A glutamate on one strand of the target, a GreA/GreB family elongation factor from Shewanella, stood out at this site: both helices of the starting 69-residue minibinder that faced the target reached it. Every structure and every change in binding described here was predicted by computation, and none was confirmed by measurement.

Target sequence: MLLDKAAIFAVISDQLRLLTQVAIAAANQAHETATHSETVARSKYETFGLEAAYLAHGQAQRVADCKAAEGMFDALKIRDFTENDAIDYGAVVIVCDCEERAQLLLIGPAAGGVRVKLPLSVAELPQELDELMVITPSSPLGSALMGRYQDDEVVIHICGEPKQYVVLWIG

Starting binder sequence: QPRLSPAERAHFREAFARYRRLRRNPNPSALDLLIIKRIRRRLRRDFAELGIEGFDEIMAAVDAEADAQ

Backbone model:
């Protein structure tokens, strides 16, 4: 299977930039509310002002977190992986459970849970795998996959039940 | 050929049953092909670890049977 990893990383970076812009818009809204509630807080409903200031601070922190994730992905060196390589940051991985349900994953340094749709031009992948999810080693599956090879089996526990995955492909 | 334990026989029975089921599909998806390839590689490794010879001949027979259906 053939991957255009530069294009895949570009799709991910574009999604992260969009999430940053959404976070900035939310922060601007919270800041505007906090500025208005300074007048309300001086009247006698100081709780509105404090809640708005708290929300503005939380949104500013979210903007910083989103920008940090962009930076970590932009700094990640793009490389190709083969069947002889251990899974590491930047690897694209197809895993399959015991019911033959597959997932398309990228091992990322940040932004776990982010999902992107891949256009057909970026990858020769199974048609049913048109969505890629970023996972990180902080998750049970991401942790279990780090250092593994194609064909390896990993077991994680979900709600106390063992769940087995096999590594079908690494790229 | 080495003698297999009951657990080893059950393992191979299940693996070959799964392989045959997937091979019977006349229109396999690209995902089906990946799963088939992985099962085949696992079986090759298992034969080697247990000292079982004739993997290529056995798989050729299994593939021919599936193709005839």
């Amino acid at each position: 299977m053939l991957l255009d990893k530069a294009a895949i990383f570009a799709v991910i970076s574009d999604q992260l930039r969009l999430l940053t812009q959404v976070a900035i818009a939310a922060a601007n809204q919270a800041h505007e509310t906090a500025t208005h509630s300074e007048t309300v807080a001086r009247s006698k409903y100081e709780t509105f002002g404090l809640e708005a200031a708290y929300l503005a601070h939380g949104q500013a922190q979210r903007v910083a977190d989103c920008k940090a994730a962009e930076g970590m992905f932009d700094a990640l060196k793009i490389r190709d992986f083969t069947e002889n390589d251990a899974i590491d940051y930047g690897a694209v991985v197809i895993v399959c459970d015991c019911e033959e349900r597959a997932q398309l994953l990228l091992i990322g340094p940040a932004a776990g849970g982010v999902r992107v749709k891949l256009p057909l031009s970026v990858a020769e992948l199974p048609q049913e795998l048109d969505e890629l999810m970023v996972i990180t080693p902080s998750s049970p599956l991401g942790s279990a996959l780090m250092g593994r090879y194609q064909d390896d089996e990993v077991v994680i526990h979900i709600c106390g039940e063992p769940k087995q995955y096999v590594v079908l492909w690494i790229g | 050929q080495p003698r297999l334990s009951p657990a080893e026989r059950a393992h191979f029975r299940e693996a070959f049953a799964r392989y045959r089921r997937l091979r019977r599909n006349p229109n396999p998806s690209a995902l089906d092909l990946l799963i088939i390839k992985r099962i085949r590689r696992r079986l090759r490794r298992d034969f080697a670890e247990l000292g079982i010879e004739g993997f290529d001949e056995i798989m050729a027979a299994v593939d021919a049977e599936a193709d005839a259906q």

That glutamate, the target's Glu100, formed salt bridges with Arg18 and Arg21 on the binder's first helix. The second helix made most of the other contacts. At its beginning, Ala30 and Leu31 rested on the target's loop residue Pro126, with Leu31 also against Ala102, while the binder's neighbouring loop residue Ser29 hydrogen-bonded to the target's Glu128. Further along, the binder's Leu34 touched the target's Met1, and its Ile35 lay on Cys96, Glu100 and Leu168. The binder's Arg38, Arg41 and Arg42 then met an acidic patch formed by the target's Asp151 and Glu153.

Each candidate carried substitutions in the binder and was compared with the reference, the best design up to that point.

The first candidate changed arginine 21 to lysine, leucine 31 to histidine and arginine 42 to serine, and it likely lost heavily on binding. The model could not place it reliably on the target. The original residues had supplied salt bridges to the target's Glu100 and Glu153 and packing against Ala102 and Pro126, so several parts of the interface were altered at once and the blame could not be divided.

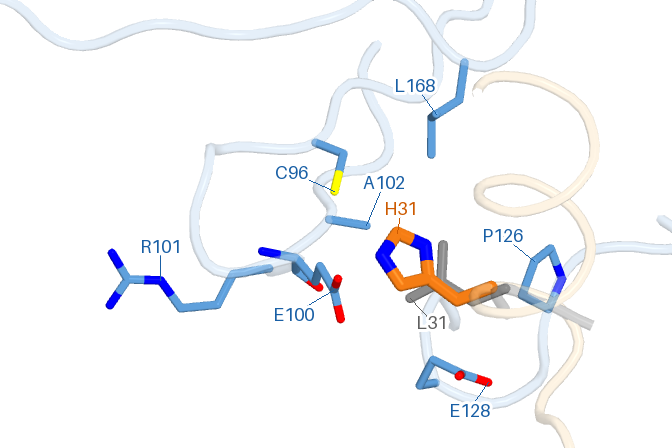
Leucine 31 to histidine, overlaid on the earlier design's pose near the target's Ala102 and Pro126, with the old side chain in gray, the new one in orange and target residues in blue. In every panel, a dashed line is a polar contact in that particular model; only those that persist from model to model count as bonds in the text.

The predicted effect of leucine 31 to glutamine, made alone, was strongly negative. No dependable bound arrangement emerged. Leucine had covered the target's Ala102 and Pro126, and a long, flexible side chain ending in an amide was probably a poor match for that small nonpolar surface.

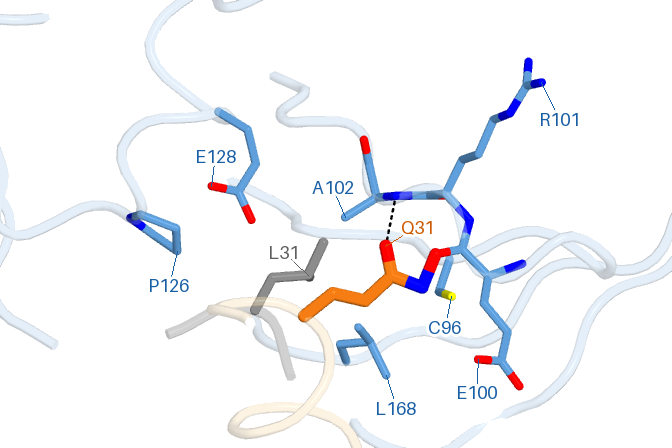
Leucine 31 to glutamine, with the target's Ala102, Pro126 and Glu128.

A candidate combining leucine 31 to glutamate, arginine 38 to glycine and arginine 42 to glutamate performed far worse than the reference in the prediction, and its position on the target was uncertain. Both arginines had paired with the target's Glu153, and Arg38 had also lain against Asp151, Val166 and Leu168. Bringing negative charges to an acidic site plausibly caused repulsion, and glycine tends to destabilize the middle of a helix, but these effects were not separated.

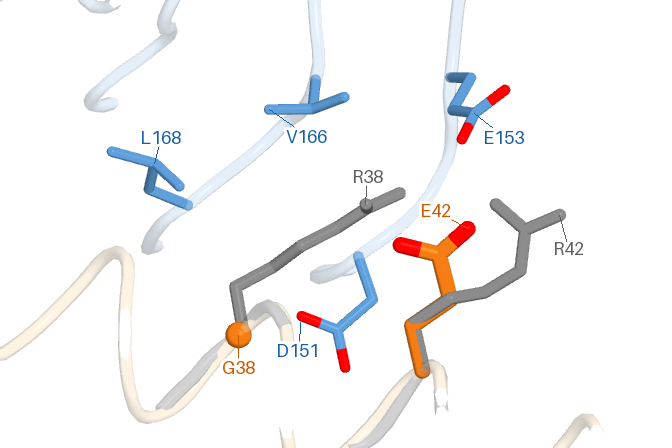
Arginine 38 to glycine and arginine 42 to glutamate, overlaid on the earlier pose beside the target's Asp151, Glu153, Val166 and Leu168.

Arginine 18 to glutamine was predicted to strengthen binding. Arginine had leaned on the target's Glu100 and formed a salt bridge with it, whereas glutamine offered a hydrogen bond. With the binder's Arg21 already pairing with that carboxylate, a neutral donor may have served it without crowding positive charges together. This candidate became the reference.

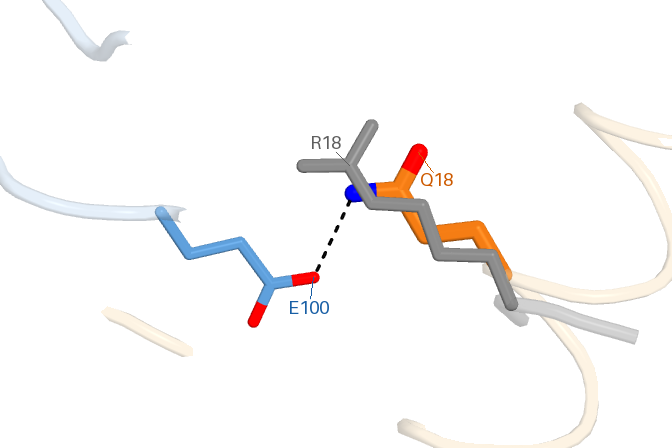
Arginine 18 to glutamine, beside the target's Glu100.

Against that reference, arginine 38 to histidine likely won on binding. Histidine gave up the salt bridge to the target's Glu153 but kept the packing on Asp151, Val166 and Leu168, and it hydrogen-bonded to Asp151, whose backbone the arginine had bonded. A compact ring with a polar edge seemed to suit this boundary between nonpolar and acidic surface. His38 was carried forward alongside Gln18.

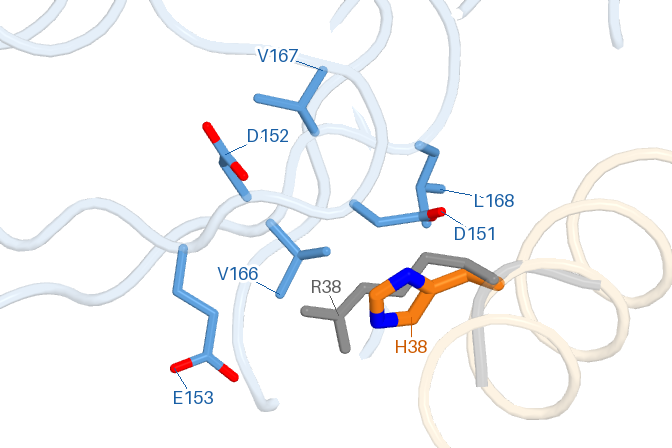
Arginine 38 to histidine, among the target's Asp151, Glu153, Val166 and Leu168.

For arginine 21 to tryptophan, alanine 30 to threonine and leucine 31 to asparagine together, the computed effect on binding was sharply negative. The model found no convincing placement. The candidate gave up the charge that paired with the target's Glu100 and altered both Ala30 and Leu31 where they met Pro126; by now the leucine had also been touching Glu128. Any of these changes could have contributed.

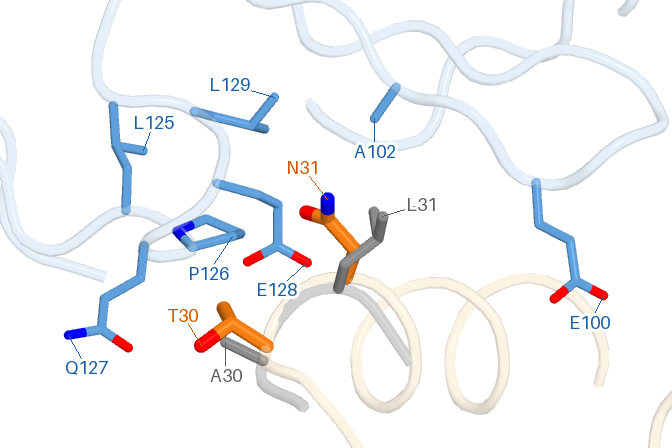
Leucine 31 to asparagine and alanine 30 to threonine, overlaid on the earlier pose near the target's Ala102, Pro126 and Glu128.

The candidate with isoleucine 35 to phenylalanine performed much worse than the reference in the model. Phenylalanine touched the same target residues, Cys96, Glu100 and Leu168, and the binder's Leu34 even gained contact with the target's Trp169. The contacts therefore did not explain the loss, although the rigid ring may have fitted this patch less closely than isoleucine.

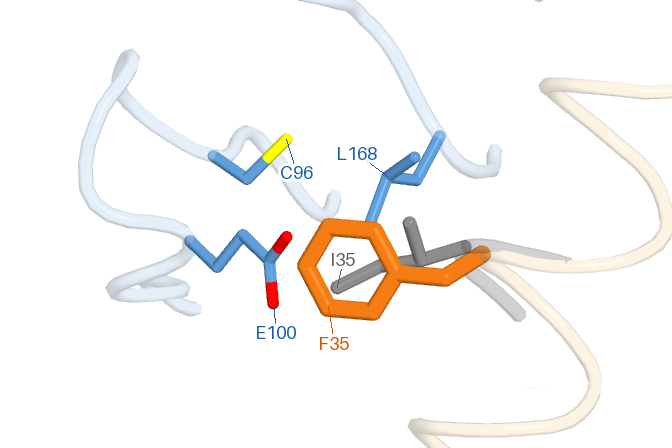
Isoleucine 35 to phenylalanine, against the target's Cys96, Glu100 and Leu168.

Leucine 22 to asparagine, on the first helix, was predicted to weaken binding. Leucine had only grazed the target's Glu100, and asparagine hydrogen-bonded to it. However, the binder's Arg21 lost its salt bridge to that glutamate, and Ile35 came away from the target's Cys96. The new bond apparently displaced interactions worth more than itself.

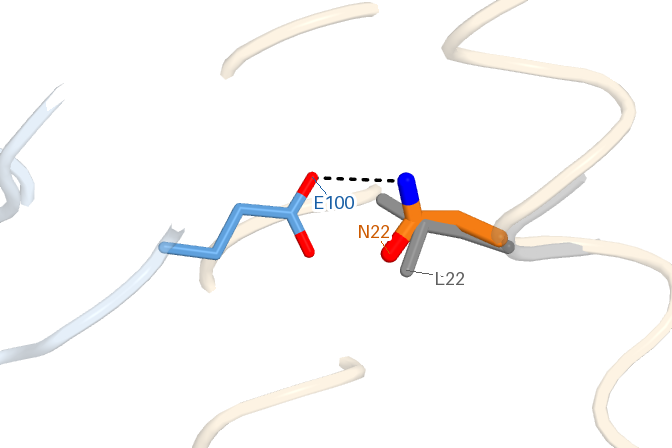
Leucine 22 to asparagine, beside the target's Glu100.

Leucine 31 to histidine, this time alone, likely lost to the reference on binding. Histidine left the target's Pro126 but stayed against Ala102 and Glu128, hydrogen-bonded to the backbone of Glu100, and used its own backbone to bond Glu128. The binder's Ala30 also gained a backbone bond to Glu128, and Leu34 reached the target's Ile94 and Leu168. These gains left the outcome unexplained, a reminder that a richer set of contacts need not mean a better fit.

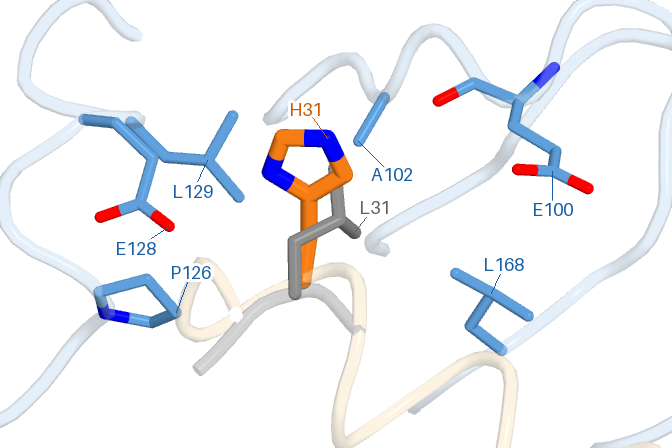
Leucine 31 to histidine, with the target's Glu100, Ala102, Pro126 and Glu128.

The modelled effect of serine 29 to alanine, isoleucine 35 to leucine and histidine 38 to tryptophan was strongly negative. Position 29 hardly met the target's Glu128 before or after. Leu35 kept the target's Glu100 and Leu168 but missed Cys96, while Trp38 retained histidine's packing without its hydrogen bond to Asp151. Either loss could have mattered.

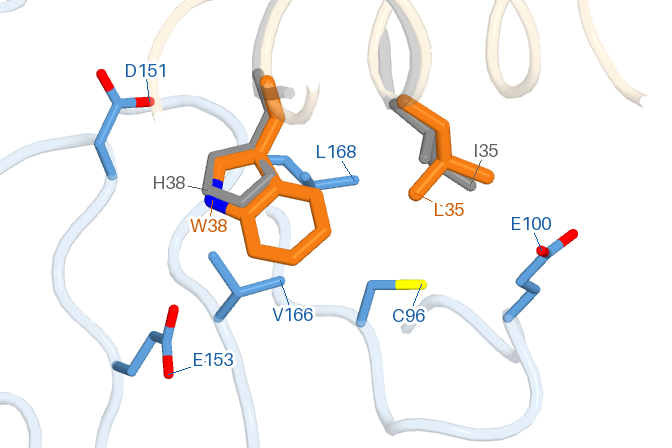
Histidine 38 to tryptophan and isoleucine 35 to leucine, with the target's Cys96, Asp151, Val166 and Leu168.

With leucine 31 to tryptophan, the binder was computed to perform far worse than the reference. It had no trustworthy position on the target. Tryptophan is largely hydrophobic, but it was probably too bulky for the space leucine had occupied among the target's Ala102, Pro126 and Glu128.

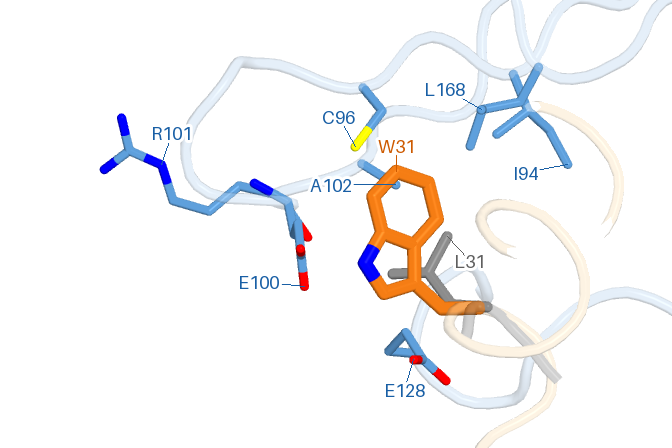
Leucine 31 to tryptophan, overlaid on the earlier pose near the target's Ile94, Ala102 and Glu128.

Leucine 31 to valine, leucine 34 to isoleucine and arginine 41 to lysine were together predicted to weaken binding greatly. Valine kept leucine's partners and added packing on the target's Leu129 and a backbone hydrogen bond to Glu128. Ile34 stayed on the target's Met1 and traded Pro126 for Leu168, and Lys41 preserved the packing and salt bridge with Asp151. Nothing in these contacts clearly accounted for so large a loss from conservative substitutions.

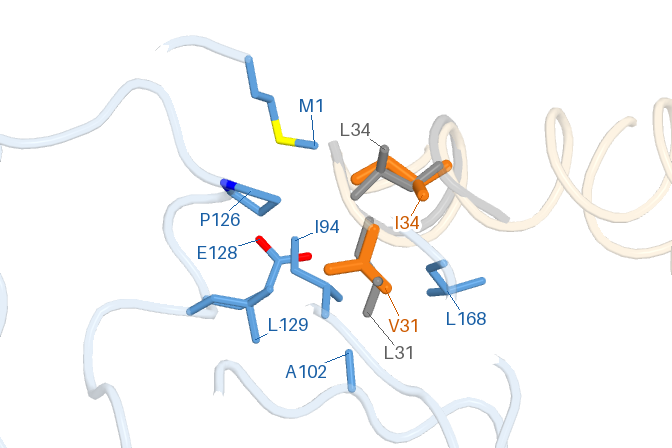
Leucine 31 to valine and leucine 34 to isoleucine, with the target's Met1, Ala102, Pro126, Leu129 and Leu168.

Against the reference, arginine 21 to histidine likely lost on binding. The salt bridge to the target's Glu100 disappeared, and histidine made no lasting contact in its place. Shorter and mostly uncharged at neutral pH, it presumably lacked both the reach and the charge needed here.

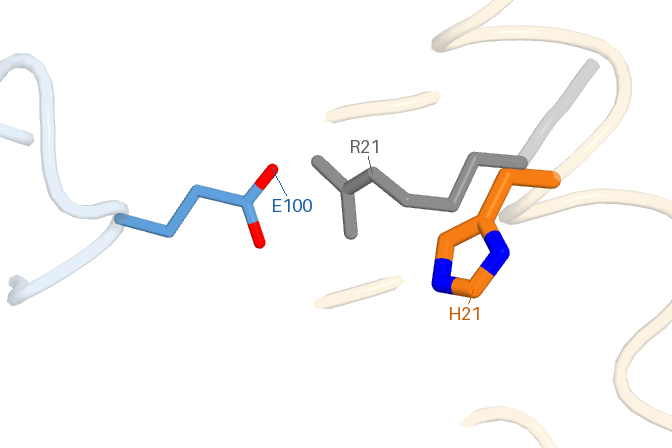
Arginine 21 to histidine, near the target's Glu100.

The predicted effect of arginine 21 to methionine was severely negative. Methionine only brushed the target's Glu100, and the binder's Ile35 lost Cys96, although Leu34 gained the target's Trp169. Since methionine is long but neutral, this suggested that length could not stand in for arginine's charged tip.

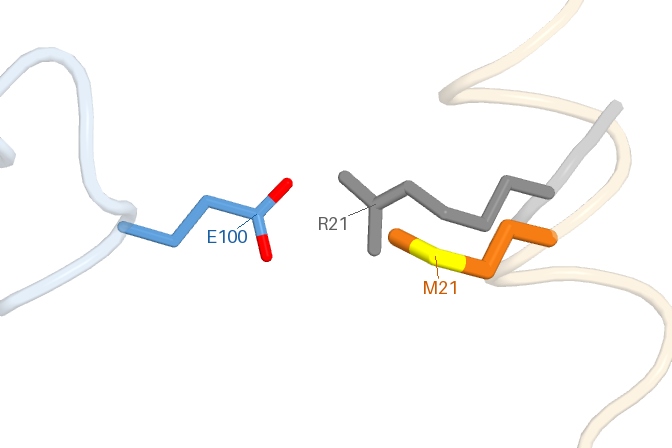
Arginine 21 to methionine, near the target's Glu100.

A candidate with serine 29 to lysine, leucine 31 to tryptophan and arginine 45 to tyrosine performed far below the reference in the prediction. The binder shifted, and Trp31 sat on the target's Ile94, Pro126 and Leu129. Lys29 and Tyr45 did not keep even their predecessors' faint contacts with the target's Glu128 and Asp151, respectively. The binder's Ala30 moved from Pro126 to Met1, Leu34 met Trp169, and Lys37 paired with Asp151, but Gln18 and Arg21 both let go of Glu100. Accommodating the large ring may have pulled the first helix away, though the other substitutions could have played a part.

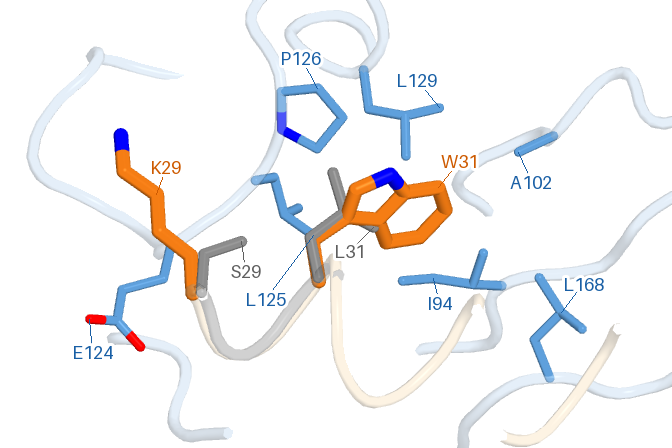
Leucine 31 to tryptophan and serine 29 to lysine, with the old binder overlaid on the new pose near the target's Ile94, Pro126 and Leu129.

Arginine 21 to tyrosine, leucine 22 to phenylalanine and arginine 41 to glutamate were predicted to weaken binding drastically. No reliable complex was obtained. The arginines had formed salt bridges with the target's Glu100 and Asp151, while Leu22 had scarcely reached Glu100. Removing those positive charges and setting a negative one opposite Asp151 offered a plausible explanation, without singling out one substitution.

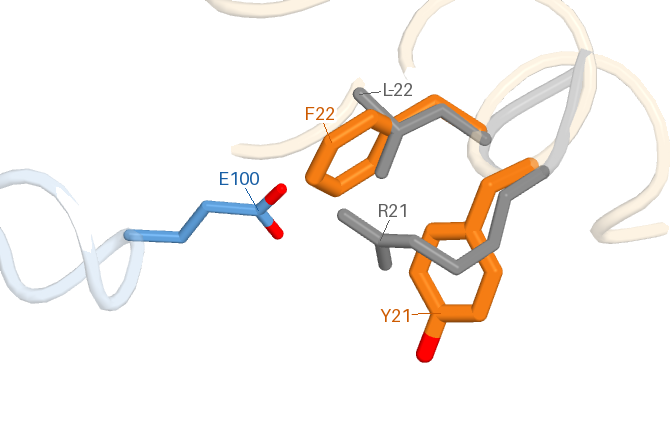
Arginine 21 to tyrosine and leucine 22 to phenylalanine, overlaid on the earlier pose near the target's Glu100.

Alanine 30 to glycine, leucine 31 to threonine and aspartate 32 to glutamine together likely beat the reference on binding. Positions 30 and 31 both left the target's Pro126. Gly30 made a backbone hydrogen bond to the target's Glu128, and Thr31 bonded it through both backbone and side chain while staying against Ala102. Position 32 had no persistent target contact in either form, and the binder's Leu34 gained the target's Ile94 and Leu168.

Threonine's small size and hydroxyl may have let the start of the helix engage Glu128, and dropping aspartate's charge may have helped near an acidic surface. Still, the His31 candidate had gained similar backbone bonds and Leu34 contacts yet lost, so the credit belonged to the combination. All three substitutions were kept.

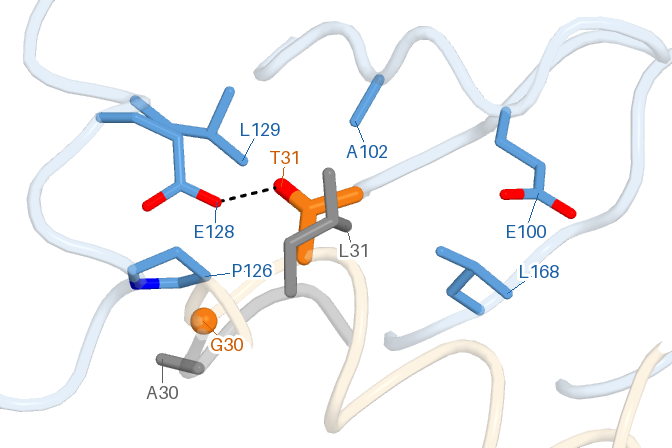
Leucine 31 to threonine and alanine 30 to glycine, with the target's Ala102, Pro126 and Glu128.

That candidate was the best overall, carrying Gln18, Gly30, Thr31, Gln32 and His38. It was predicted to bind far better than the starting design, with a confidently modelled interface.

Final binder sequence: QPRLSPAERAHFREAFAQYRRLRRNPNPSGTQLLIIKHIRRRLRRDFAELGIEGFDEIMAAVDAEADAQ

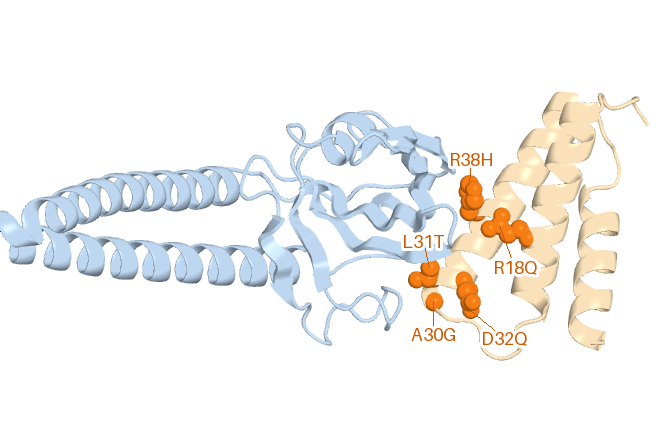
The whole final complex, with the target in pale blue, the binder in pale orange and the side chains that differ from the start as orange spheres.

The predictions favored a binder that met the target's Glu100 with a long, positive arginine at position 21 and a neutral hydrogen-bond donor at 18. In the nonpolar centre they favored isoleucine at 35, on the target's Cys96 and Leu168, while the retained Leu34 lay across Ile94, Pro126, Leu168 and Trp169. At the target's Glu128 and Ala102, they favored the small Gly30 and Thr31, tested only as a set with Gln32. At the acidic patch they favored a compact, hydrogen-bonding histidine at 38. The binder's Arg41 and Arg42 stayed paired with the target's Asp151 and Glu153, although neither was changed alone.

The predictions disfavored bulky rings at binder positions 31 and 35, glutamine or histidine at 31, an uncharged residue at 21, and asparagine competing for the target's Glu100 from position 22. Candidates that placed glutamate opposite the acidic patch also fared poorly in the model, though always with other substitutions present.